The target is the UPF0235 protein HOI02_11615 from Rhodospirillaceae bacterium, and the binder is a nanobody, with each chain numbered sequentially from its first residue shown.

Target sequence: MGGNAPFSSHKSGVRLSVRLTPKARQAGVYGLALGADGAAYVKAGVSAPAEDGKANRALIKLLARALNLPASSMTIATGAAARHKSIQIVGDVAEIKKRLELFCGELEHE

Starting nanobody: EVQLVESGGGVVQPGGSLRLSCVASRIDVSSHFMAWYRQTPGNQRDWLATIFGRSITFYADSVKGRFTVSRDNAKNTVYLQMNSLRPEDTALYYCRDQNDGYWGQGTLVTVSS

The two are predicted to dock like this:
Amino acid sequence: MGGNAPFSSHKSGVRLSVRLTPKARQAGVYGLALGADGAAYVKAGVSAPAEDGKANRALIKLLARALNLPASSMTIATGAAARHKSIQIVGDVAEIKKRLELFCGELEHE
Amino acid sequence: EVQLVESGGGVVQPGGSLRLSCVASRIDVSSHFMAWYRQTPGNQRDWLATIFGRSITFYADSVKGRFTVSRDNAKNTVYLQMNSLRPEDTALYYCRDQNDGYWGQGTLVTVSS
């Protein structure tokens, strides 16, 4: 299953790797990044604080808008209390992958 | 079955250059995150470079400025151009499809005087 791309097929959908910054001055998707091991992830920020899952809910809203997919199709699969998270997106795997490929191709990279 | 076949490894002197090739089958390299790694005995595989799309590339600090990843979509092939080679670049070099986690068999590069 898992390579080091920012997204991969997982059961009933696609998993997306994200590093989230809560209490960001500017909310949004900031770009693609790779860690020292080559693992790729999307950087994002939300103005909401981390408390009580507020940042997580804001992240899902942000991603749903950015990908034009229902927020109800998205959940935090891992890392609910961490900055590095995986988001499970339920739906047609091929369609979701195409949206993510286009989305990632438009992002800034370092 | 997906196959990634590396070639182009060999023995070169310090300061030399080599170009590695990775020919892919049953995946489309133009839509995947394709990467190069290397491994020395007793160590983990180290990530070196990733290419995605036409122009998006990432490099590990240890090779930035010396190595260049590129792609020829018509040949479904990914390349690693290695310049200014050093003895510490001696390793088994692997191509990887980062989307699905497939690895090639590797091609050996030896840099020695």

Nobody has made or tested any of these binders: the structures are computed, and so is every effect on binding described here.

The first variant carries a single edit in CDR1, F33W. Per the model, F33W probably impairs recognition of the target, and by a wide margin, so the starting design remains the current lead. In that lead, the binder's F33 lies against the target's A5, P6 and L32, a small nonpolar patch. With W33 the model settles on no placement it trusts, so the new contacts can't be read. Tryptophan is also aromatic but larger, and a likely reason for the loss is that the space around F33 has little room for the extra bulk.

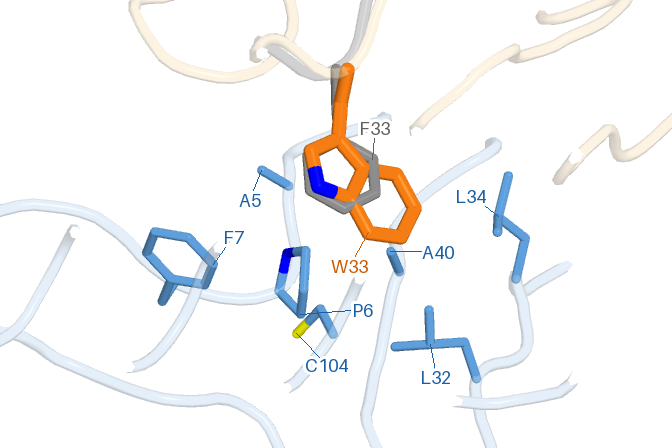
Close-up of F33W, with the old side chain in gray, the new one in orange and the target's residues, chiefly A5, P6 and L32, in blue. Throughout, dashed lines are the polar contacts of just the one model drawn; a bond that most other predictions lack is treated as absent in the text.

The next variant makes two edits together, S30Y in CDR1 and S55D in CDR2. The affinity of the S30Y, S55D variant probably rises above the running best, so both edits are carried forward. Neither position has a lasting contact with the target, before or after. The one recorded change is at a neighbor: the binder's F58 now also rests against the target's L32. That added nonpolar contact may help, but the contacts don't show how the edits bring it about, and nothing here separates the contribution of Y30 from that of D55.

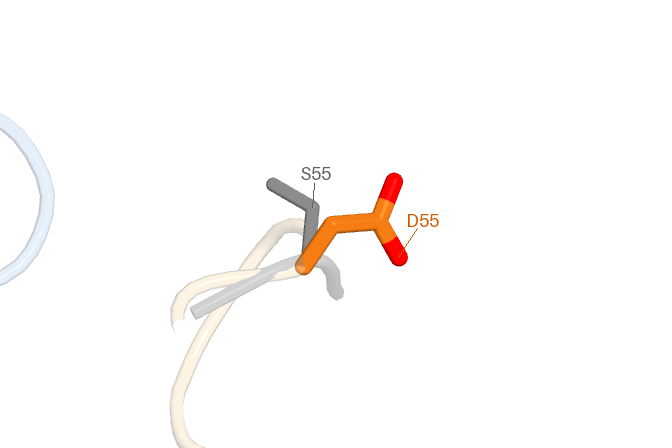
Close-up of S55D; no target residue is close enough to be drawn.

Now take F58R, in CDR2. F58R appears to impair binding to the target severely in the model, and the current lead stays as it was. F58 sits against the target's L32, L34 and H109. R58 keeps contact with L34 and its side chain gains an H-bond to the backbone of L34, but the contacts with L32 and H109 go. Nearby, the binder's W47 trades L34 for A36, and I56 loses G105. The likely reason is that a charged side chain is a poor replacement for an aromatic one beside two leucines, and one H-bond doesn't make up for it.

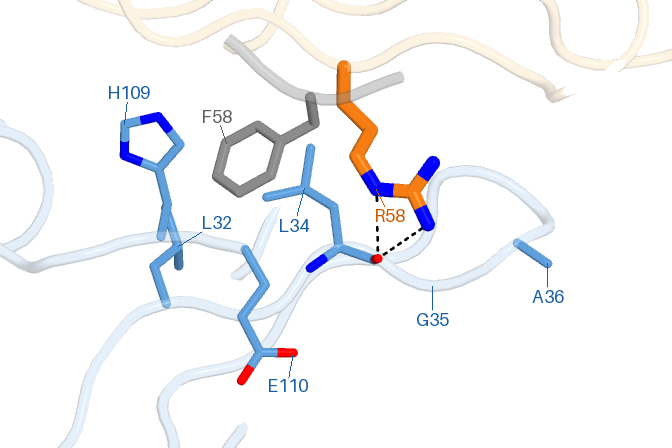
Close-up of F58R, with the target's L32, L34, G35, A36, H109 and E110.

The following edit, R96M, is in CDR3. Once R96M is made, the binder is predicted to grip the target more tightly than the running best does, so M96 joins the current lead. This one is instructive because the edited residue itself loses contacts. R96 makes side-chain H-bonds to the backbone of G3 and to N4, while M96 only grazes those two residues. The neighbors rearrange: the side chain of the binder's Y37 now H-bonds to the target's N4 and to the backbone of the target's D37, and Q98 gains a backbone-to-backbone H-bond with N4. In exchange, both Y37 and Q98 give up H-bonds to the backbone of G3. Perhaps removing the large, charged arginine lets these neighbors engage N4 better, though the contacts alone don't prove it.

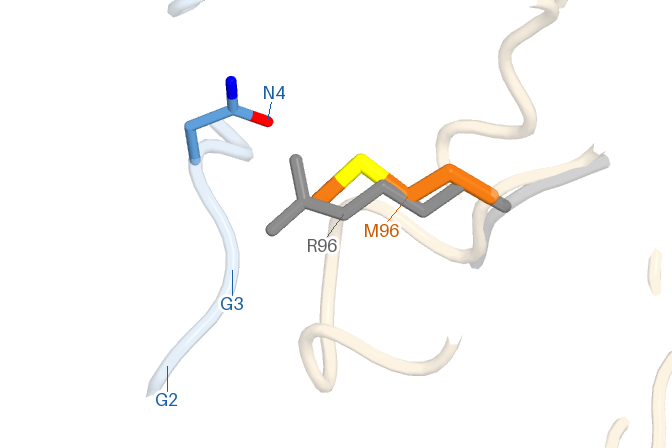
Close-up of R96M, with the target's G2, G3 and N4.

Further along CDR3 comes D100T. Per the model, D100T probably leaves recognition of the target intact, and the current lead keeps D100. The aspartate makes only marginal contact with the target's M1, G2 and G3, and T100 makes only marginal contact with G3. The edit removes a negative charge, but a side chain that touches so little probably has little to lose.

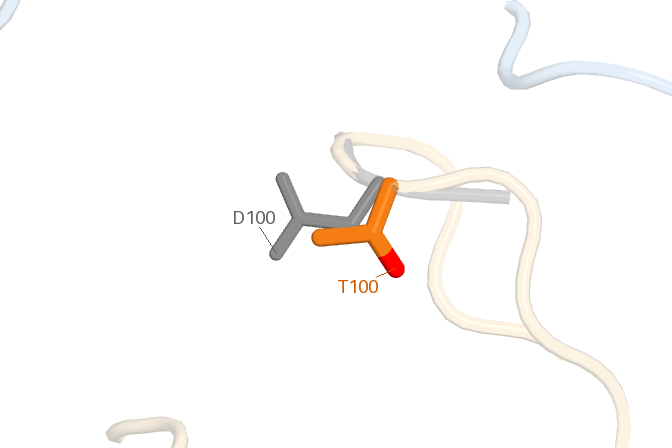
Close-up of D100T; no target residue is close enough to be drawn.

Another variant returns to F33 and pairs it with a CDR3 position: F33S and G101W. The affinity of the F33S, G101W variant probably sinks far below the running best, so neither edit is kept. In the lead, F33 covers A5, P6 and L32, while G101 only brushes G2 and G3. The model gives no dependable position for S33 or W101. Serine is small and polar, so it would probably cover that nonpolar patch poorly, but the new tryptophan could be just as much to blame. The pair was not split, so the blame can't be assigned.

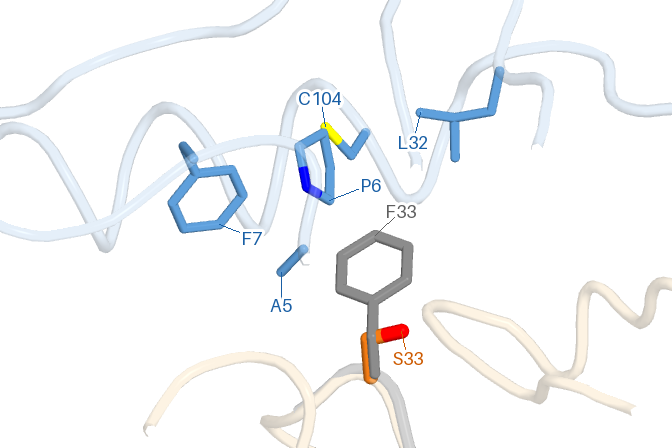
Close-up of F33S, with the variant laid onto the earlier design's pose and the target's A5, P6, F7, L32 and C104 drawn.

D100 is edited again, this time to a longer acid, D100E. D100E appears to have no effect on binding to the target, as far as the model can tell, and the current lead is unchanged. E100 reaches a little toward the target's K97 and still grazes G3, while the contacts with M1 and G2 go. Opposite charges should attract, but so light a touch probably adds little. Together with D100T, this suggests a position that tolerates changes in both charge and length.

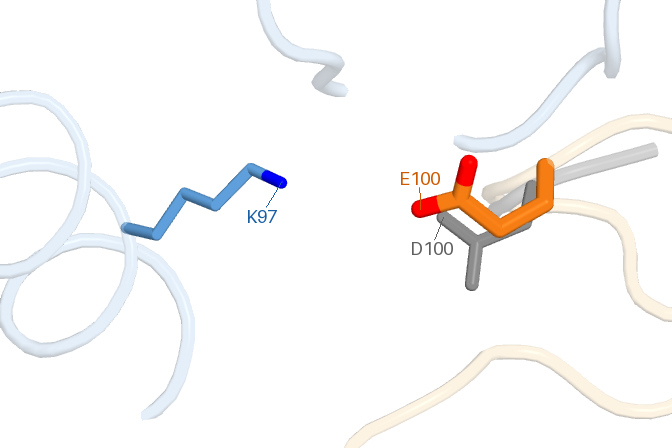
Close-up of D100E, with the target's K97.

Moving to CDR2, consider T50F. Once T50F is made, the binder is predicted to grip the target far more loosely than the running best does, so T50 stays. Threonine here is a modest side chain resting against the target's L34. On paper a phenylalanine should suit a leucine, yet the model can't place F50 with any assurance. The probable reason is size: the space that holds a threonine may not hold an aromatic ring.

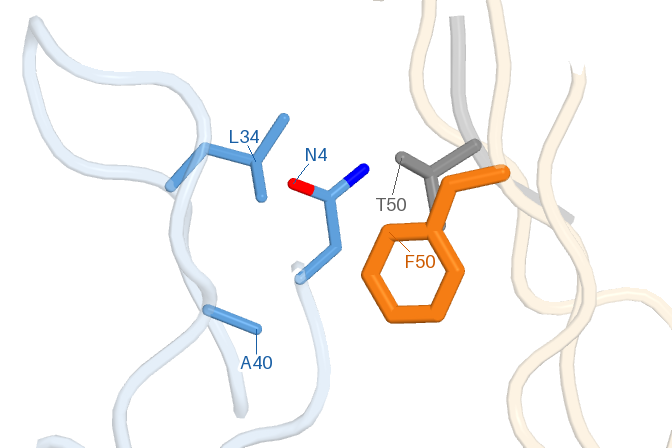
Close-up of T50F, with the target's N4, L34 and A40.

Also in CDR2 is the conservative edit I56V. Per the model, I56V probably leaves recognition of the target about as it was, and the current lead keeps I56. The isoleucine touches the target's G105 and H109, and the slightly smaller V56 keeps only H109. Both side chains are nonpolar and close in size, which probably explains why so little changes.

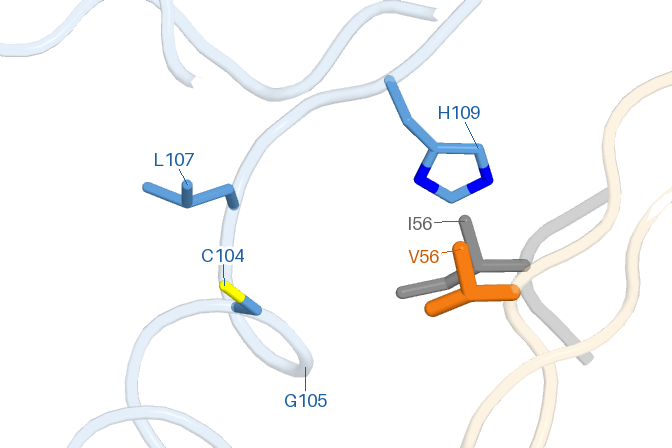
Close-up of I56V, with the target's C104, G105, L107 and H109.

F58 now gets a larger aromatic residue, F58W. The affinity of the F58W variant probably stays level with the running best, so F58 is retained. In the present lead, F58 meets L32, L34, H109 and E110. W58 keeps the first three and loses only E110. An aromatic, largely nonpolar surface still covers the two leucines, which is likely why the edit is tolerated. Compare F33, where the same swap is predicted to be costly: how much room there is depends on the position.

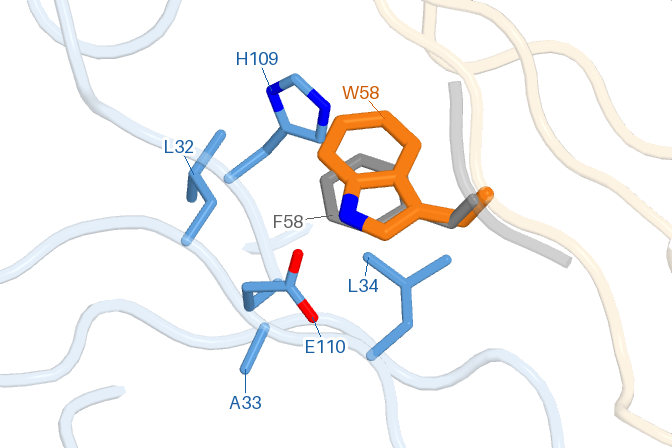
Close-up of F58W, with the target's L32, A33, L34, H109 and E110.

Back at position 56, the edit is I56E. I56E appears to impair binding to the target badly in the model, and the lead is unchanged. E56 still touches H109 but loses G105. Elsewhere, D100 forms a salt bridge with the target's K97 and F52 reaches L32, while F58 leaves L32, Q98 loses its side-chain H-bond to N4, and Y37 loses its H-bond to the backbone of the target's D37. A likely reason is charge: the target's tail has acidic residues, E108 and E110, on either side of H109, a poor setting for another negative side chain.

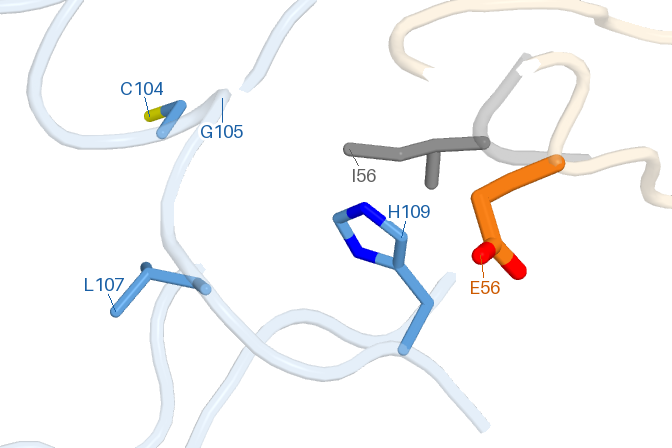
Close-up of I56E, with the target's C104, G105, L107 and H109.

Next come two tyrosines in CDR3, Q98Y and D100Y. Once Q98Y and D100Y are made, the binder is predicted to grip the target much more loosely than the running best does, and both are dropped. Q98 is well connected: its backbone H-bonds with the backbones of N4 and A5, and its side chain H-bonds to N4 and to the backbone of G38. D100 has only faint contacts. The model finds no reliable position for either tyrosine. Two bulky rings may crowd this loop, but the variant doesn't say which of them matters more.

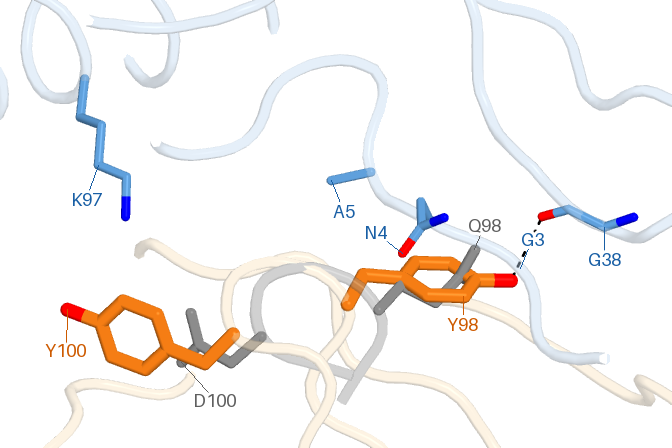
Close-up of Q98Y and D100Y, with the target's G3, N4, A5, G38 and K97.

The edit F58G takes the side chain at 58 away altogether. Per the model, F58G probably impairs recognition of the target, so F58 stays in the lead. G58 has little more than a light touch on L34, where F58 covered L32, L34, H109 and E110. The whole pose shifts: F52 and I56 move onto L32, F33 reaches A40, and W47 loses L34. The likely reason is the missing nonpolar surface, which the rearranged neighbors don't seem to replace fully.

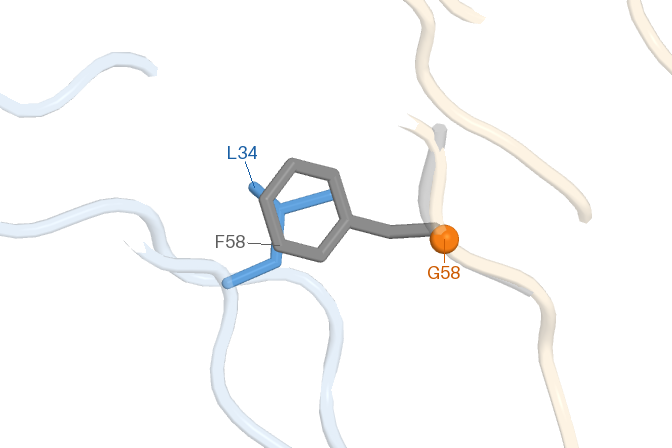
Close-up of F58G, with the old binder laid onto the new pose and the target's L34 drawn.

Q98 is now edited alone, as Q98M. The affinity of the Q98M variant probably sinks below the running best, and Q98 is kept. M98 still lies against N4 and A5 and keeps a backbone H-bond with A5, but the backbone H-bond with N4 is gone, as are the side-chain H-bonds to N4 and to the backbone of G38. Y37 also turns from N4 to G2 and G3. Methionine is similar in length to glutamine but can't form its amide H-bonds, which is probably the main cost.

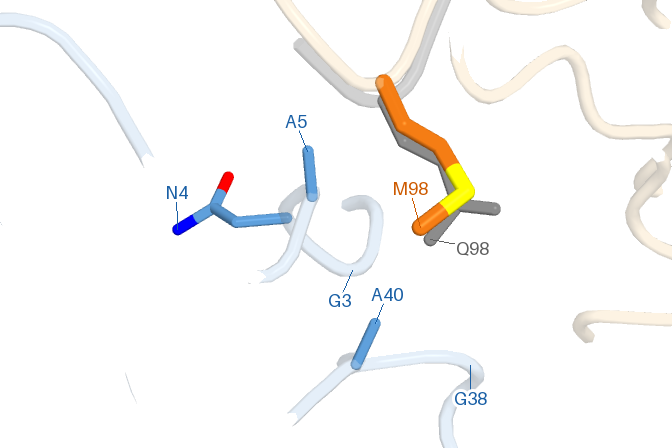
Close-up of Q98M, with the target's G3, N4, A5, G38 and A40.

Position 56 receives an aromatic ring in I56F. I56F appears to impair binding to the target heavily in the model, and I56 remains. F56 actually touches more of the target, meeting L32, E108 and H109, though it loses G105. Meanwhile F58 is displaced from L32, and Y37 gives up its H-bonds to N4 and to the backbone of the target's D37 for others at G2 and G3. Probably the bulky ring disturbs its neighbors more than its own contacts repay.

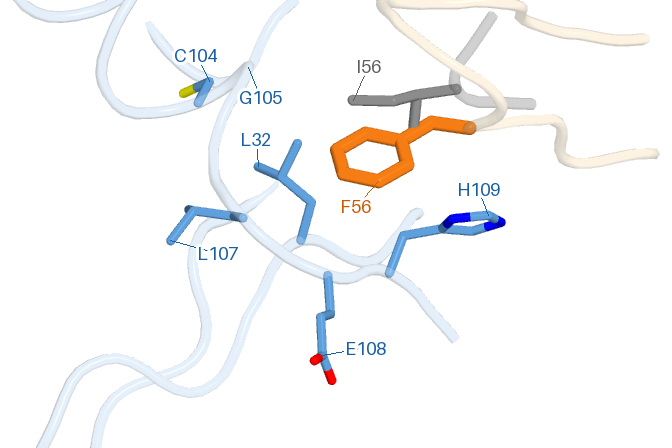
Close-up of I56F, with the target's L32, C104, G105, L107, E108 and H109.

Another pair joins CDR2 to CDR3: F58D and D100V. Once F58D and D100V are made, the binder is expected to hold the target far more loosely than the running best does, and the lead keeps F58 and D100. F58 covers L32, L34, H109 and E110, while D100 contributes little. Neither new side chain is placed with confidence. A short, negatively charged residue is probably a bad match for two leucines and a nearby glutamate, but D100V was never tried alone, so its share is unknown.

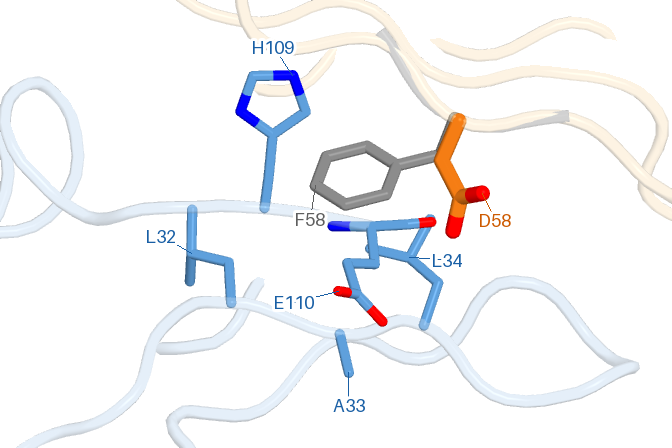
Close-up of F58D, with the variant laid onto the earlier design's pose and the target's L32, A33, L34, H109 and E110 drawn.

Position 56 then takes a long, positively charged residue, I56K. Per the model, I56K probably enhances recognition of the target, and K56 enters the lead. I56 touched only G105 and H109. K56 keeps both, adds L32 and L107, and its side chain H-bonds to the backbone of G105 and L107. Lysine's length and flexibility probably let it reach further than isoleucine without a ring's bulk, and its positive charge should suit a tail rich in glutamates.

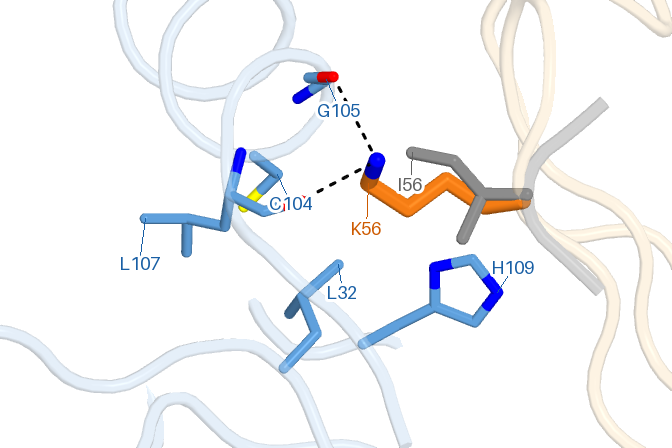
Close-up of I56K, with the target's L32, C104, G105, L107 and H109.

This is the overall best design, predicted to bind far better than the start. It carries S30Y, S55D, I56K and R96M.

Final nanobody: EVQLVESGGGVVQPGGSLRLSCVASRIDVYSHFMAWYRQTPGNQRDWLATIFGRDKTFYADSVKGRFTVSRDNAKNTVYLQMNSLRPEDTALYYCMDQNDGYWGQGTLVTVSS

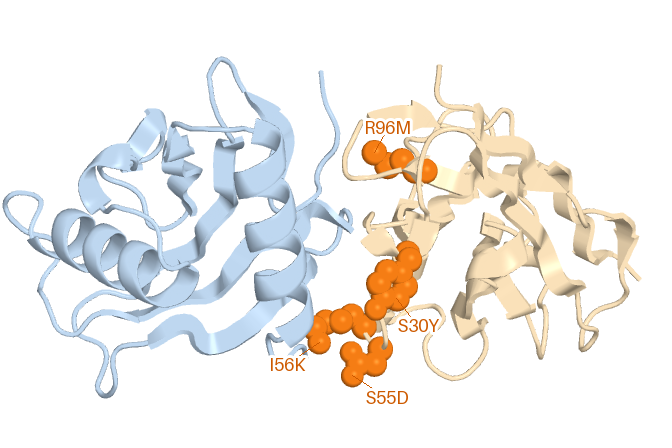
The whole final complex, with the target in pale blue, the binder in pale orange and the side chains that differ from the start as orange spheres.

What, then, does this target want from a binder? The predictions favor an aromatic residue at 58 to cover L32 and L34: phenylalanine and tryptophan score alike, glycine loses ground and arginine loses much more. At 33 they favor phenylalanine against A5, P6 and L32. Tryptophan looks too large there, and serine fared badly only alongside G101W. Position 50, facing L34, seems to want a small residue such as threonine rather than a ring.

At 56, beside the target's C-terminal tail, the best choice is a long, flexible, positive lysine that can H-bond to the backbone. Isoleucine and valine are serviceable, while glutamate and phenylalanine are best avoided. At 98, keep glutamine for its H-bonds to N4 and G38; methionine is predicted to be weaker, and tyrosine failed only in company with D100Y. At 96, methionine is favored over arginine, a reminder that losing an H-bond can still go with a better predicted interface.

Position 100 matters little for threonine or glutamate, but the larger changes there were only tried in pairs. S30Y and S55D are worth keeping together, since their separate effects are unknown. Y37, W47 and F52 also touch the target but were never edited, so their contacts are a reason for care rather than evidence of what they need.